Substitutions in a minibinder against a Bacteroidales START-like domain-containing protein

The target is a START-like domain-containing protein from Bacteroidales.

Target sequence: MNKKMLTIEYPIRNASISVLWNSVGTALGLSEWFADVVTVAGNEYTFAWDDNEQTAILIDKKPNSFIRFQWAEDMNATAFFEIKISKEAITRGITLVVTDFANPDEMDDLKLLWDKQINELKRKIGI

Starting binder sequence: DREKEDEIAALAILIRRAMARLQEDAEEIESAPGDPDPARGRYARRKALLRRLQHLLRKALSR

Predicted starting complex, target first:
Amino acid sequence: MNKKMLTIEYPIRNASISVLWNSVGTALGLSEWFADVVTVAGNEYTFAWDDNEQTAILIDKKPNSFIRFQWAEDMNATAFFEIKISKEAITRGITLVVTDFANPDEMDDLKLLWDKQINELKRKIGI
Amino acid sequence: DREKEDEIAALAILIRRAMARLQEDAEEIESAPGDPDPARGRYARRKALLRRLQHLLRKALSR
Repeated sequence: MNKKMLTIEYPIRNASISVLWNSVGTALGLSEWFADVVTVAGNEYTFAWDDNEQTAILIDKKPNSFIRFQWAEDMNATAFFEIKISKEAITRGITLVVTDFANPDEMDDLKLLWDKQINELKRKIGI
Repeated sequence: DREKEDEIAALAILIRRAMARLQEDAEEIESAPGDPDPARGRYARRKALLRRLQHLLRKALSR
């Protein structure tokens, strides 16, 4: 019940903001690394992994910046997940910032899952 | 080869833990009289996480 926020930063080299946004901010892009199938009806995104489907509601998105979802089972809570593209003013470095929520006993495993998923993203865009 | 083997081993550990958590939720649902909505919601999300891990394992094995 008391989920905690997890924030993970992934420094990205050799990719533009627009390439990253095409991968994280579109259903087609998400279907190339995040899930097997992504189906959209209005604000409802359905993600499939093999025989399992999970529905999320698109809460907000800002092109080239972030996309935020809430899993349908979390609709009465503050939990969400978000992928954000951040560019540091001084270093000009690009970072993917993932925010998610999990029970305390799952936090480490969720981080490792995201690490693996972001590695799939990198493979798909050739970095 | 070694990098692939390390990835497979790490995914196997995560999958084992995810399965254990699913079993705990399943037992809670079975033992609760009435409507165990919190455990059912948790089970559904954890099942999805397990499938995400299994998907990643299949990709690693096919490389």

All structures and binding changes described here come from computational prediction, not measurement.

In the first step, what the binder variant A48N+H55L does to predicted binding, relative to the starting sequence, is improve it. Both positions lie in helix 2. A48 only rests against target Q54, whereas the asparagine hydrogen-bonds to it and reaches target W71. L55 gives up the histidine's hydrogen bond to target D36 but packs against target A35 as well as W49, a plausible fit for a nonpolar side chain. Both substitutions are carried forward in the parent sequence.

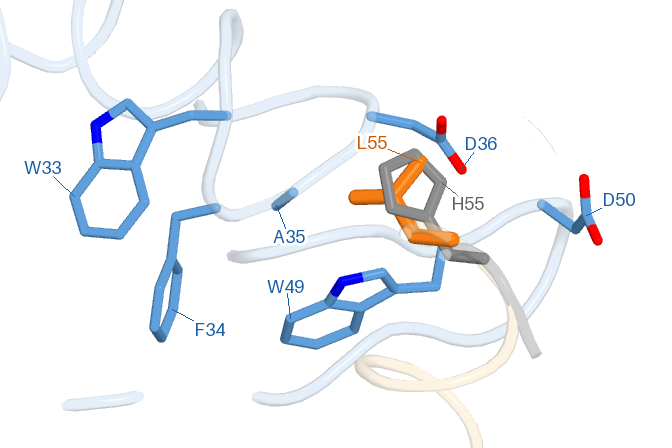
H55L near target A35, D36 and W49, with the old side chain in gray, the new one in orange and target residues in blue. Throughout, dashed lines are the polar contacts of just the one model drawn; the text goes by what most predictions agree on, which may be fewer bonds.

The interaction made by the K47E+L49S+R52M+K59S variant loses much of its predicted strength against the parent sequence, and no reliable complex is modelled. In the parent, binder R52 lies against target F34, W49 and L113 and hydrogen-bonds to Q117, while binder L49 also covers L113. Methionine cannot reproduce arginine's hydrogen bonding and serine offers little nonpolar surface, so this patch may be where the damage arises.

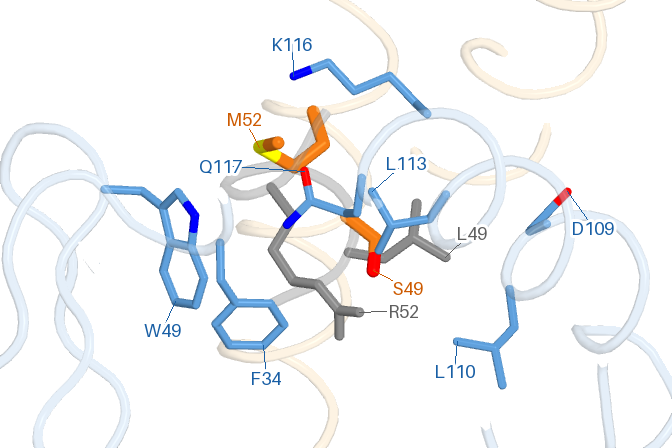
R52M and L49S near target F34, W49, L113 and Q117.

With D37P+A44N applied, binding to the target is presumably maintained. Binder position 37 makes no lasting contact as either residue. N44 adds a hydrogen bond to target E73, which the alanine already touches, without evident benefit. The parent is unchanged.

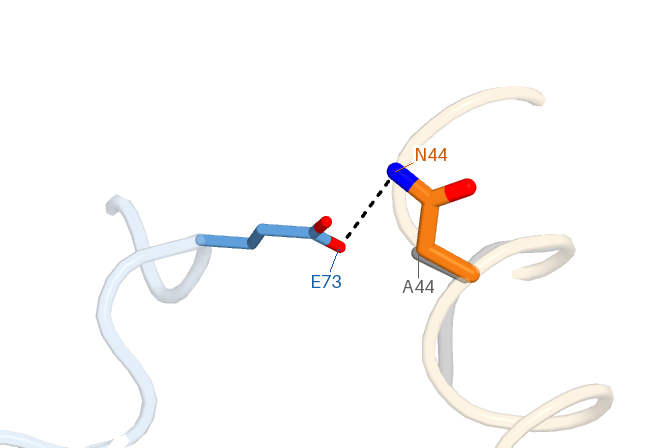
A44N beside target E73.

The effect of K47T+N48I+L56Y+K59H on predicted binding is to reduce it. Binder I48 still contacts target Q54 and W71, but its hydrocarbon side chain cannot keep the hydrogen bond to Q54. The bulkier Y56 loses the leucine's contact with target Q117. A new hydrogen bond from binder H59 to target E120 apparently fails to compensate, and T47 stays peripheral.

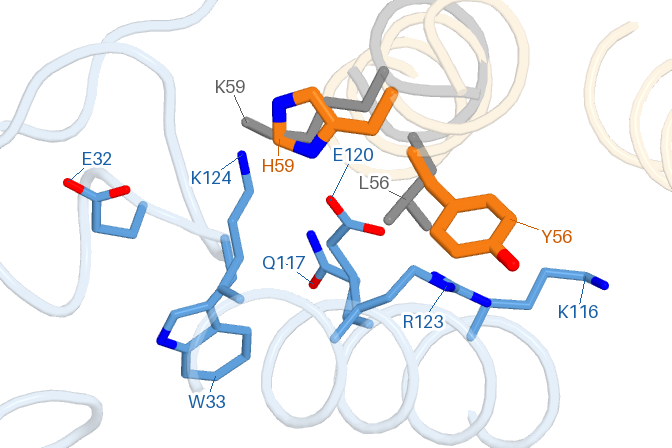
L56Y and K59H near target K116, Q117 and E120.

The modelled interaction of R52L+L56W falls far below that of the parent sequence, with no dependable binding geometry. Both binder positions normally contact target Q117. Leucine lacks arginine's reach and polar tip, and tryptophan may be too large to lie along target K116 and E120, so either could be responsible.

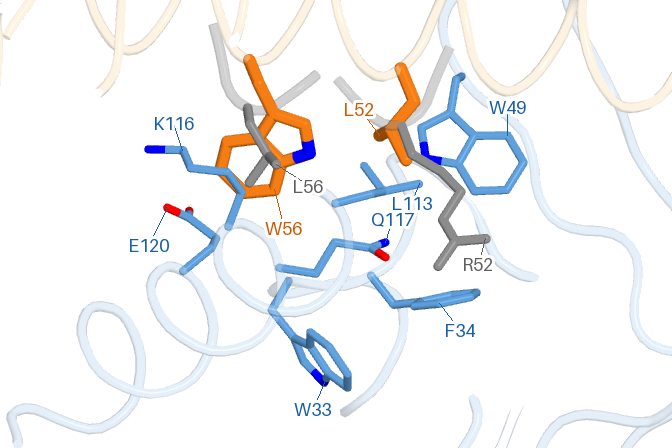
R52L and L56W near target W49, K116, Q117 and E120.

With A44N+L49Y+R51K+L53A applied, binding is expected to be enhanced. Binder L49 contacts only target L113, whereas the tyrosine ring extends to E106 and L110, perhaps offsetting the packing on L113 that A53 largely surrenders. Binder K51 stays against target W49 and N52 and forms a salt bridge with D51, while N44 makes only glancing contact. No substitution can be credited alone, and all four enter the parent sequence.

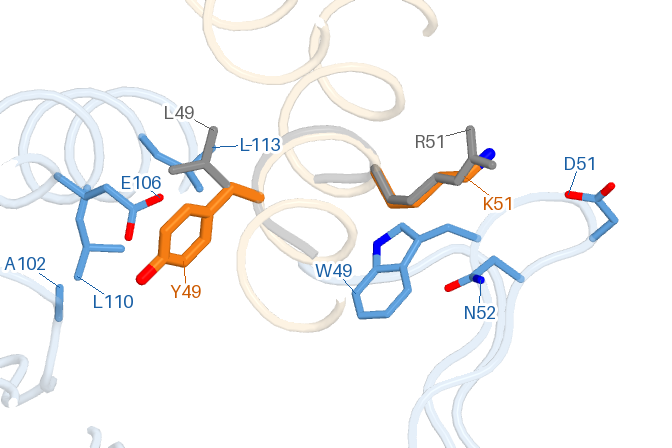
L49Y and R51K near target D51, E106, L110 and L113.

What A10V+L14R+L56Y+R63H does to predicted binding is reduce it sharply. In helix 1, V10 only grazes the target, and R14 gains a salt bridge to target D109 but leaves L113. Binder Y56 loses target Q117 and E120, and the terminal H63 gives up the salt bridge to E120. Both tyrosine variants at position 56 miss Q117, suggesting that leucine fits this surface better.

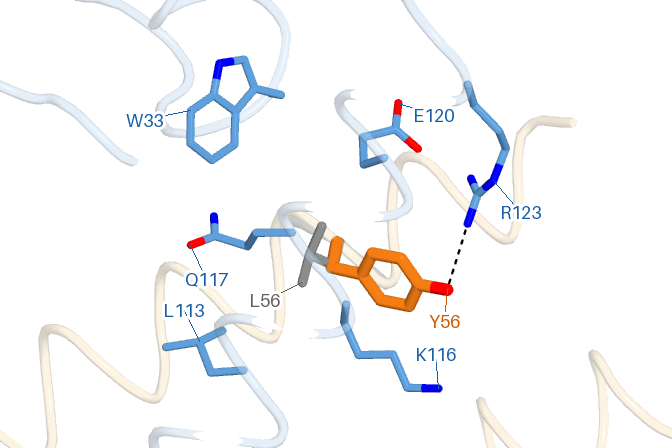
L56Y near target K116, Q117 and E120.

The D37P+K59S variant keeps the computed binding strength of the parent sequence and is not adopted. Binder K59 hydrogen-bonds to the backbone of target E32 but sits near the like-charged K124. Serine loses that bond, avoids the repulsion and hydrogen-bonds to target E120, changes that may cancel. P37 again stays clear of the target.

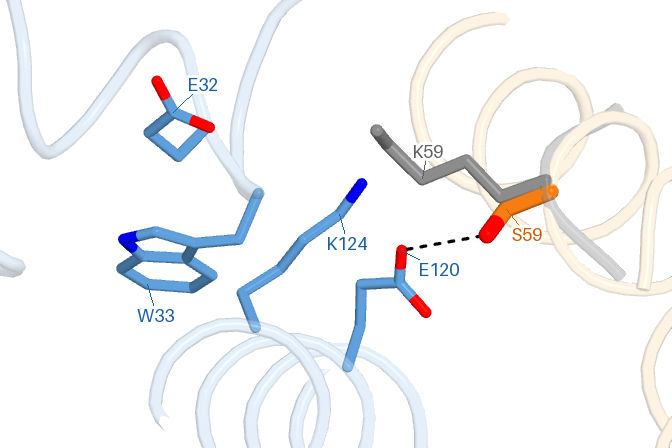
K59S near target E32, E120 and K124.

With Y49W+L55M+K59R+R63Q applied, binding is presumably reduced. The larger binder residues 49 and 55 touch more of the target, and R59 forms salt bridges with target D36 and E120. However, binder Q63 cannot pair ionically with E120, and binder R45 and R46 lose salt bridges to target E73 and D105, respectively. Gains and losses are mixed, and the contacts do not settle the cause.

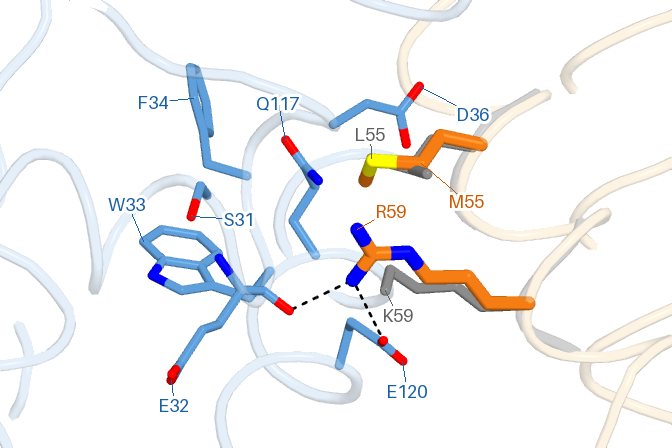
K59R and L55M near target E32, F34, D36 and E120.

The predicted effect of R17N+R46L+R52K+R58K is a large loss of binding. Binder positions 17, 46 and 58 lose their salt bridges to target D109, D105/E106 and D36/D50, respectively. Binder K52 keeps the positive charge but loses the packing on target F34 and the hydrogen bond to Q117. Arginine's flat, branched tip may matter here beyond its charge.

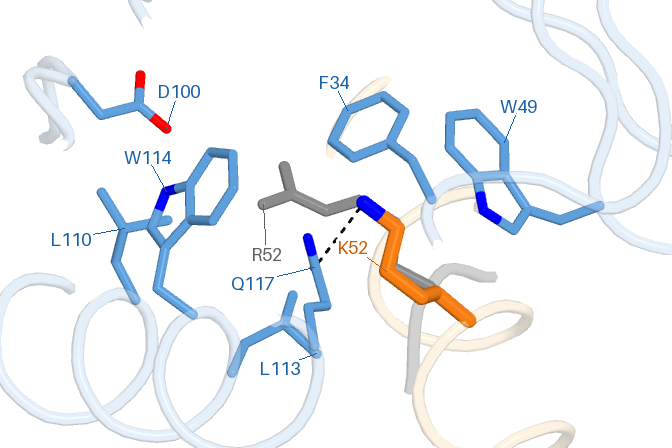
R52K near target F34, W49, L113 and Q117.

The interaction made by K51M+R63Y loses predicted strength against the parent sequence. Binder M51 still packs against target W49 and N52 but has no charge to pair with D51. Binder Y63 hydrogen-bonds to target E120 and R123, at the expense of the salt bridge to E120, and binder E7 loses its own to R123. These neutral replacements seem to serve the charged surface less well.

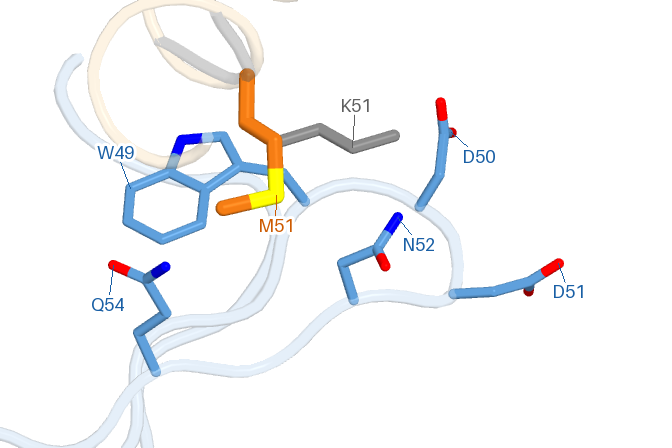
K51M near target W49, D51 and N52.

With R21Y+R45W+K47N+Y49N applied, binding is expected to be greatly reduced, and the binder cannot be placed with confidence. In the parent, binder R21 pairs with target D109, and R45 pairs with target E73 and D74 while hydrogen-bonding to the F101 backbone. Aromatic rings cannot form those salt bridges, and binder N49 is probably too small to cover target L110 and L113.

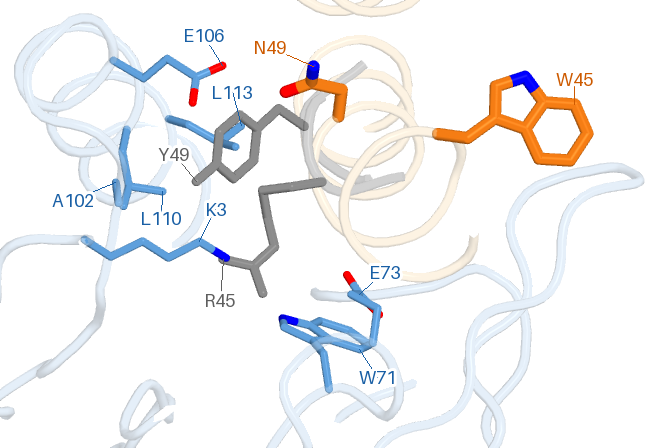
R45W and Y49N, laid onto the parent's pose, near target E73, L110 and L113.

What E7K+A10S+N48S+L55I does to modelled binding is weaken it considerably. Binder K7 turns an attraction to target R123 into a likely repulsion. The shorter S48 loses target W71 and the hydrogen bond to Q54, and the branched I55 loses target A35. Binder R58 also parts from target D36 and D50, leaving S10's new contact with target L112 to offset widespread losses.

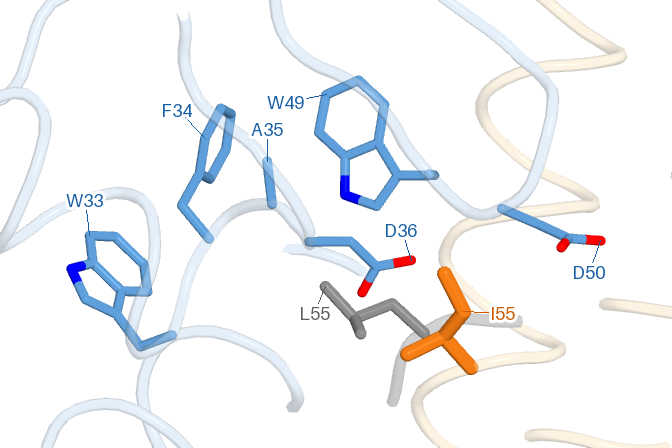
L55I near target A35, D36 and W49.

The E7I+R17L+R21M+R45Y variant is predicted to lose much of the parent's binding strength and yields no credible complex. Every substitution removes a charge that forms a salt bridge in the parent: binder E7 with target R123, R17 and R21 with target D109, and R45 with target E73 and D74. Hydrophobic side chains are presumably poor partners for these charged groups.

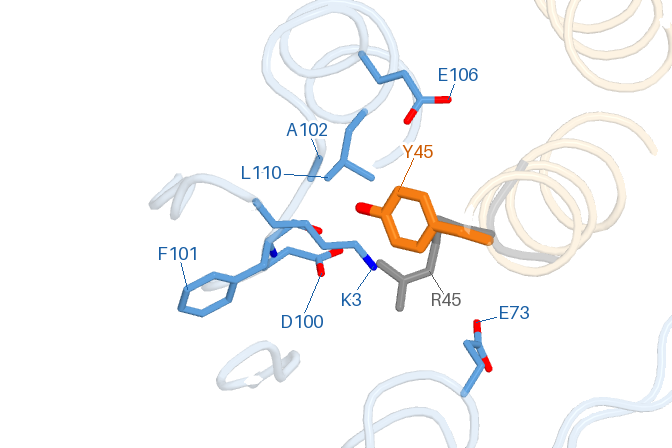
R45Y, laid onto the parent's pose, near target K3, E73 and F101.

With L14N+A53E applied, binding is presumably much reduced. Binder L14 packs against target D109, L112 and L113, whereas the asparagine only brushes K116. Binder E53 forms a salt bridge with target K116 but puts a charge where alanine borders the nonpolar L113. Binder R45 also shifts from target E73 and D74 to E106. Both substitutions may disfavor burial of the target's leucines.

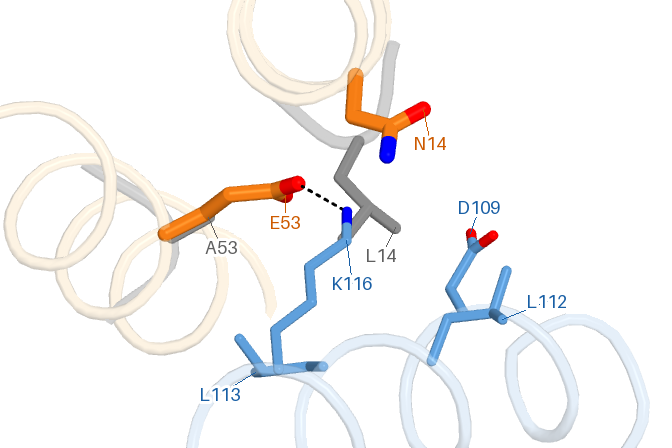
L14N and A53E near target L112, L113 and K116.

The computed effect of R21M+R45Q+K51E+K59G is weaker binding. Binder M21 and G59 make no persistent contact, and Q45 loses the arginine's bonds to target E73, D74 and F101. Binder E51 hydrogen-bonds to target N52 but can no longer pair with D51. Removing positive charge from a largely acidic surface is the likely common cause.

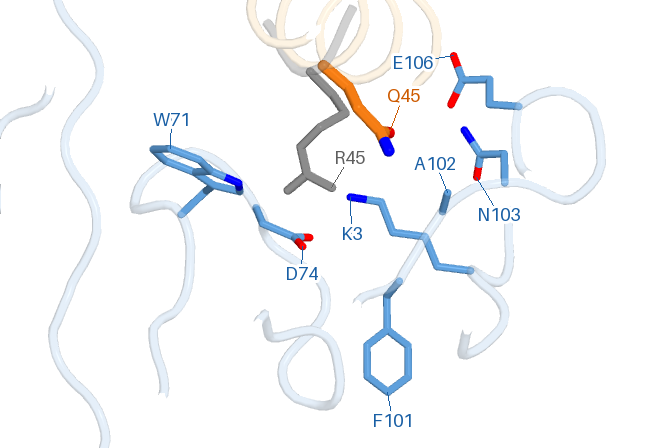
R45Q near target K3, D74, F101 and E106.

The interaction made by L14M+D37P+G41D+R46W gains predicted strength over the parent sequence. The flexible binder M14 keeps target L112 and L113 and trades D109 for K116. Binder D41 forms a salt bridge with target K3 where glycine has no contact, despite the nearby target D74. Binder W46 replaces salt bridges to target D105 and E106 with a hydrogen bond to E106 and packing across E106 and D109, while binder R21 loses its bonds. P37, contact-free and present in two neutral variants, probably contributes little. All four are carried forward.

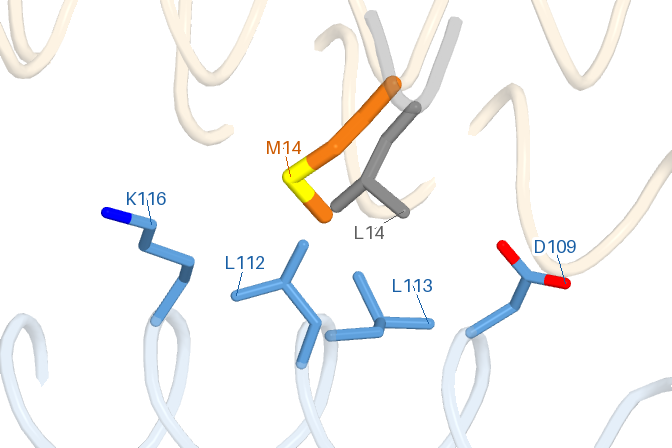
L14M near target D109, L112, L113 and K116.

With E7Y+R45M+A53F+R63Y applied, expected binding is greatly reduced, and no trustworthy pose emerges. Binder E7 has no stable contact in this parent, but R45 pairs with target D74 and D100, and R63 with target E120. Neither replacement can keep those salt bridges, and binder F53 may crowd target L113. The parent stands.

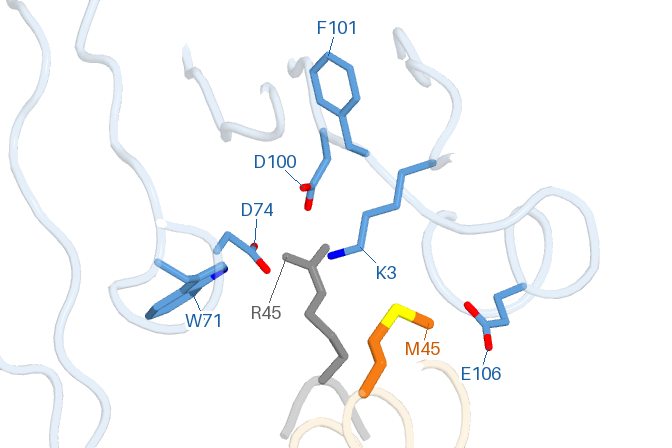
R45M near target D74, D100 and F101.

The best design overall is the one produced by L14M+D37P+G41D+R46W, which also carries A44N+N48's introducing substitution A48N, together with L49Y+R51K+L53A+H55L. It has a confidently modelled interface and is predicted to bind far better than the starting sequence.

Final binder sequence: DREKEDEIAALAIMIRRAMARLQEDAEEIESAPGDPPPARDRYNRWKNYLKRAQLLLRKALSR

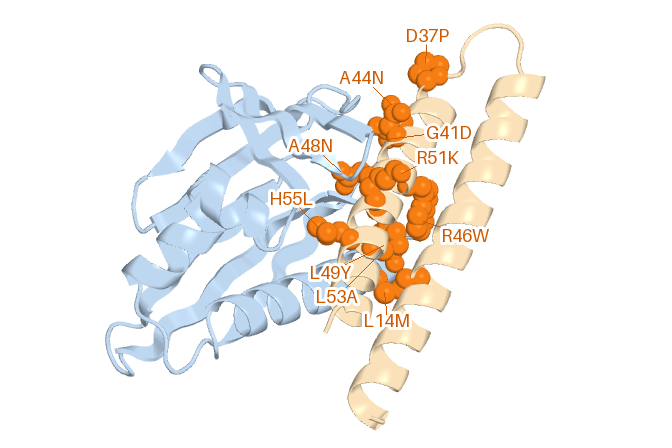
The final complex, with the target in pale blue, the binder in pale orange and side chains that differ from the start as orange spheres.

Because substitutions are tested in groups, preferences at single positions remain inferences. The predictions favor a binder whose helix 2 carries most of the interface, with R52 spanning target F34, W49, L113 and Q117, and R45 engaging the acidic residues around target D74. Every variant replacing either arginine fares worse. They also favor leucine or methionine at binder position 14 and tyrosine at 49 over the target's L112/L113 patch, leucines at 55 and 56, and an asparagine at 48 that hydrogen-bonds to target Q54. Tryptophan at 46 and aspartate at 41 belong to the best combination.

Around this core, the predictions favor positive charges at binder positions 17, 51, 58 and 63, facing the target's acidic residues, while 37, 44 and 59 appear more tolerant. They disfavor polar residues at 14, small polar ones at 49, aromatic rings at 56, and wholesale replacement of salt-bridging residues with hydrophobic ones.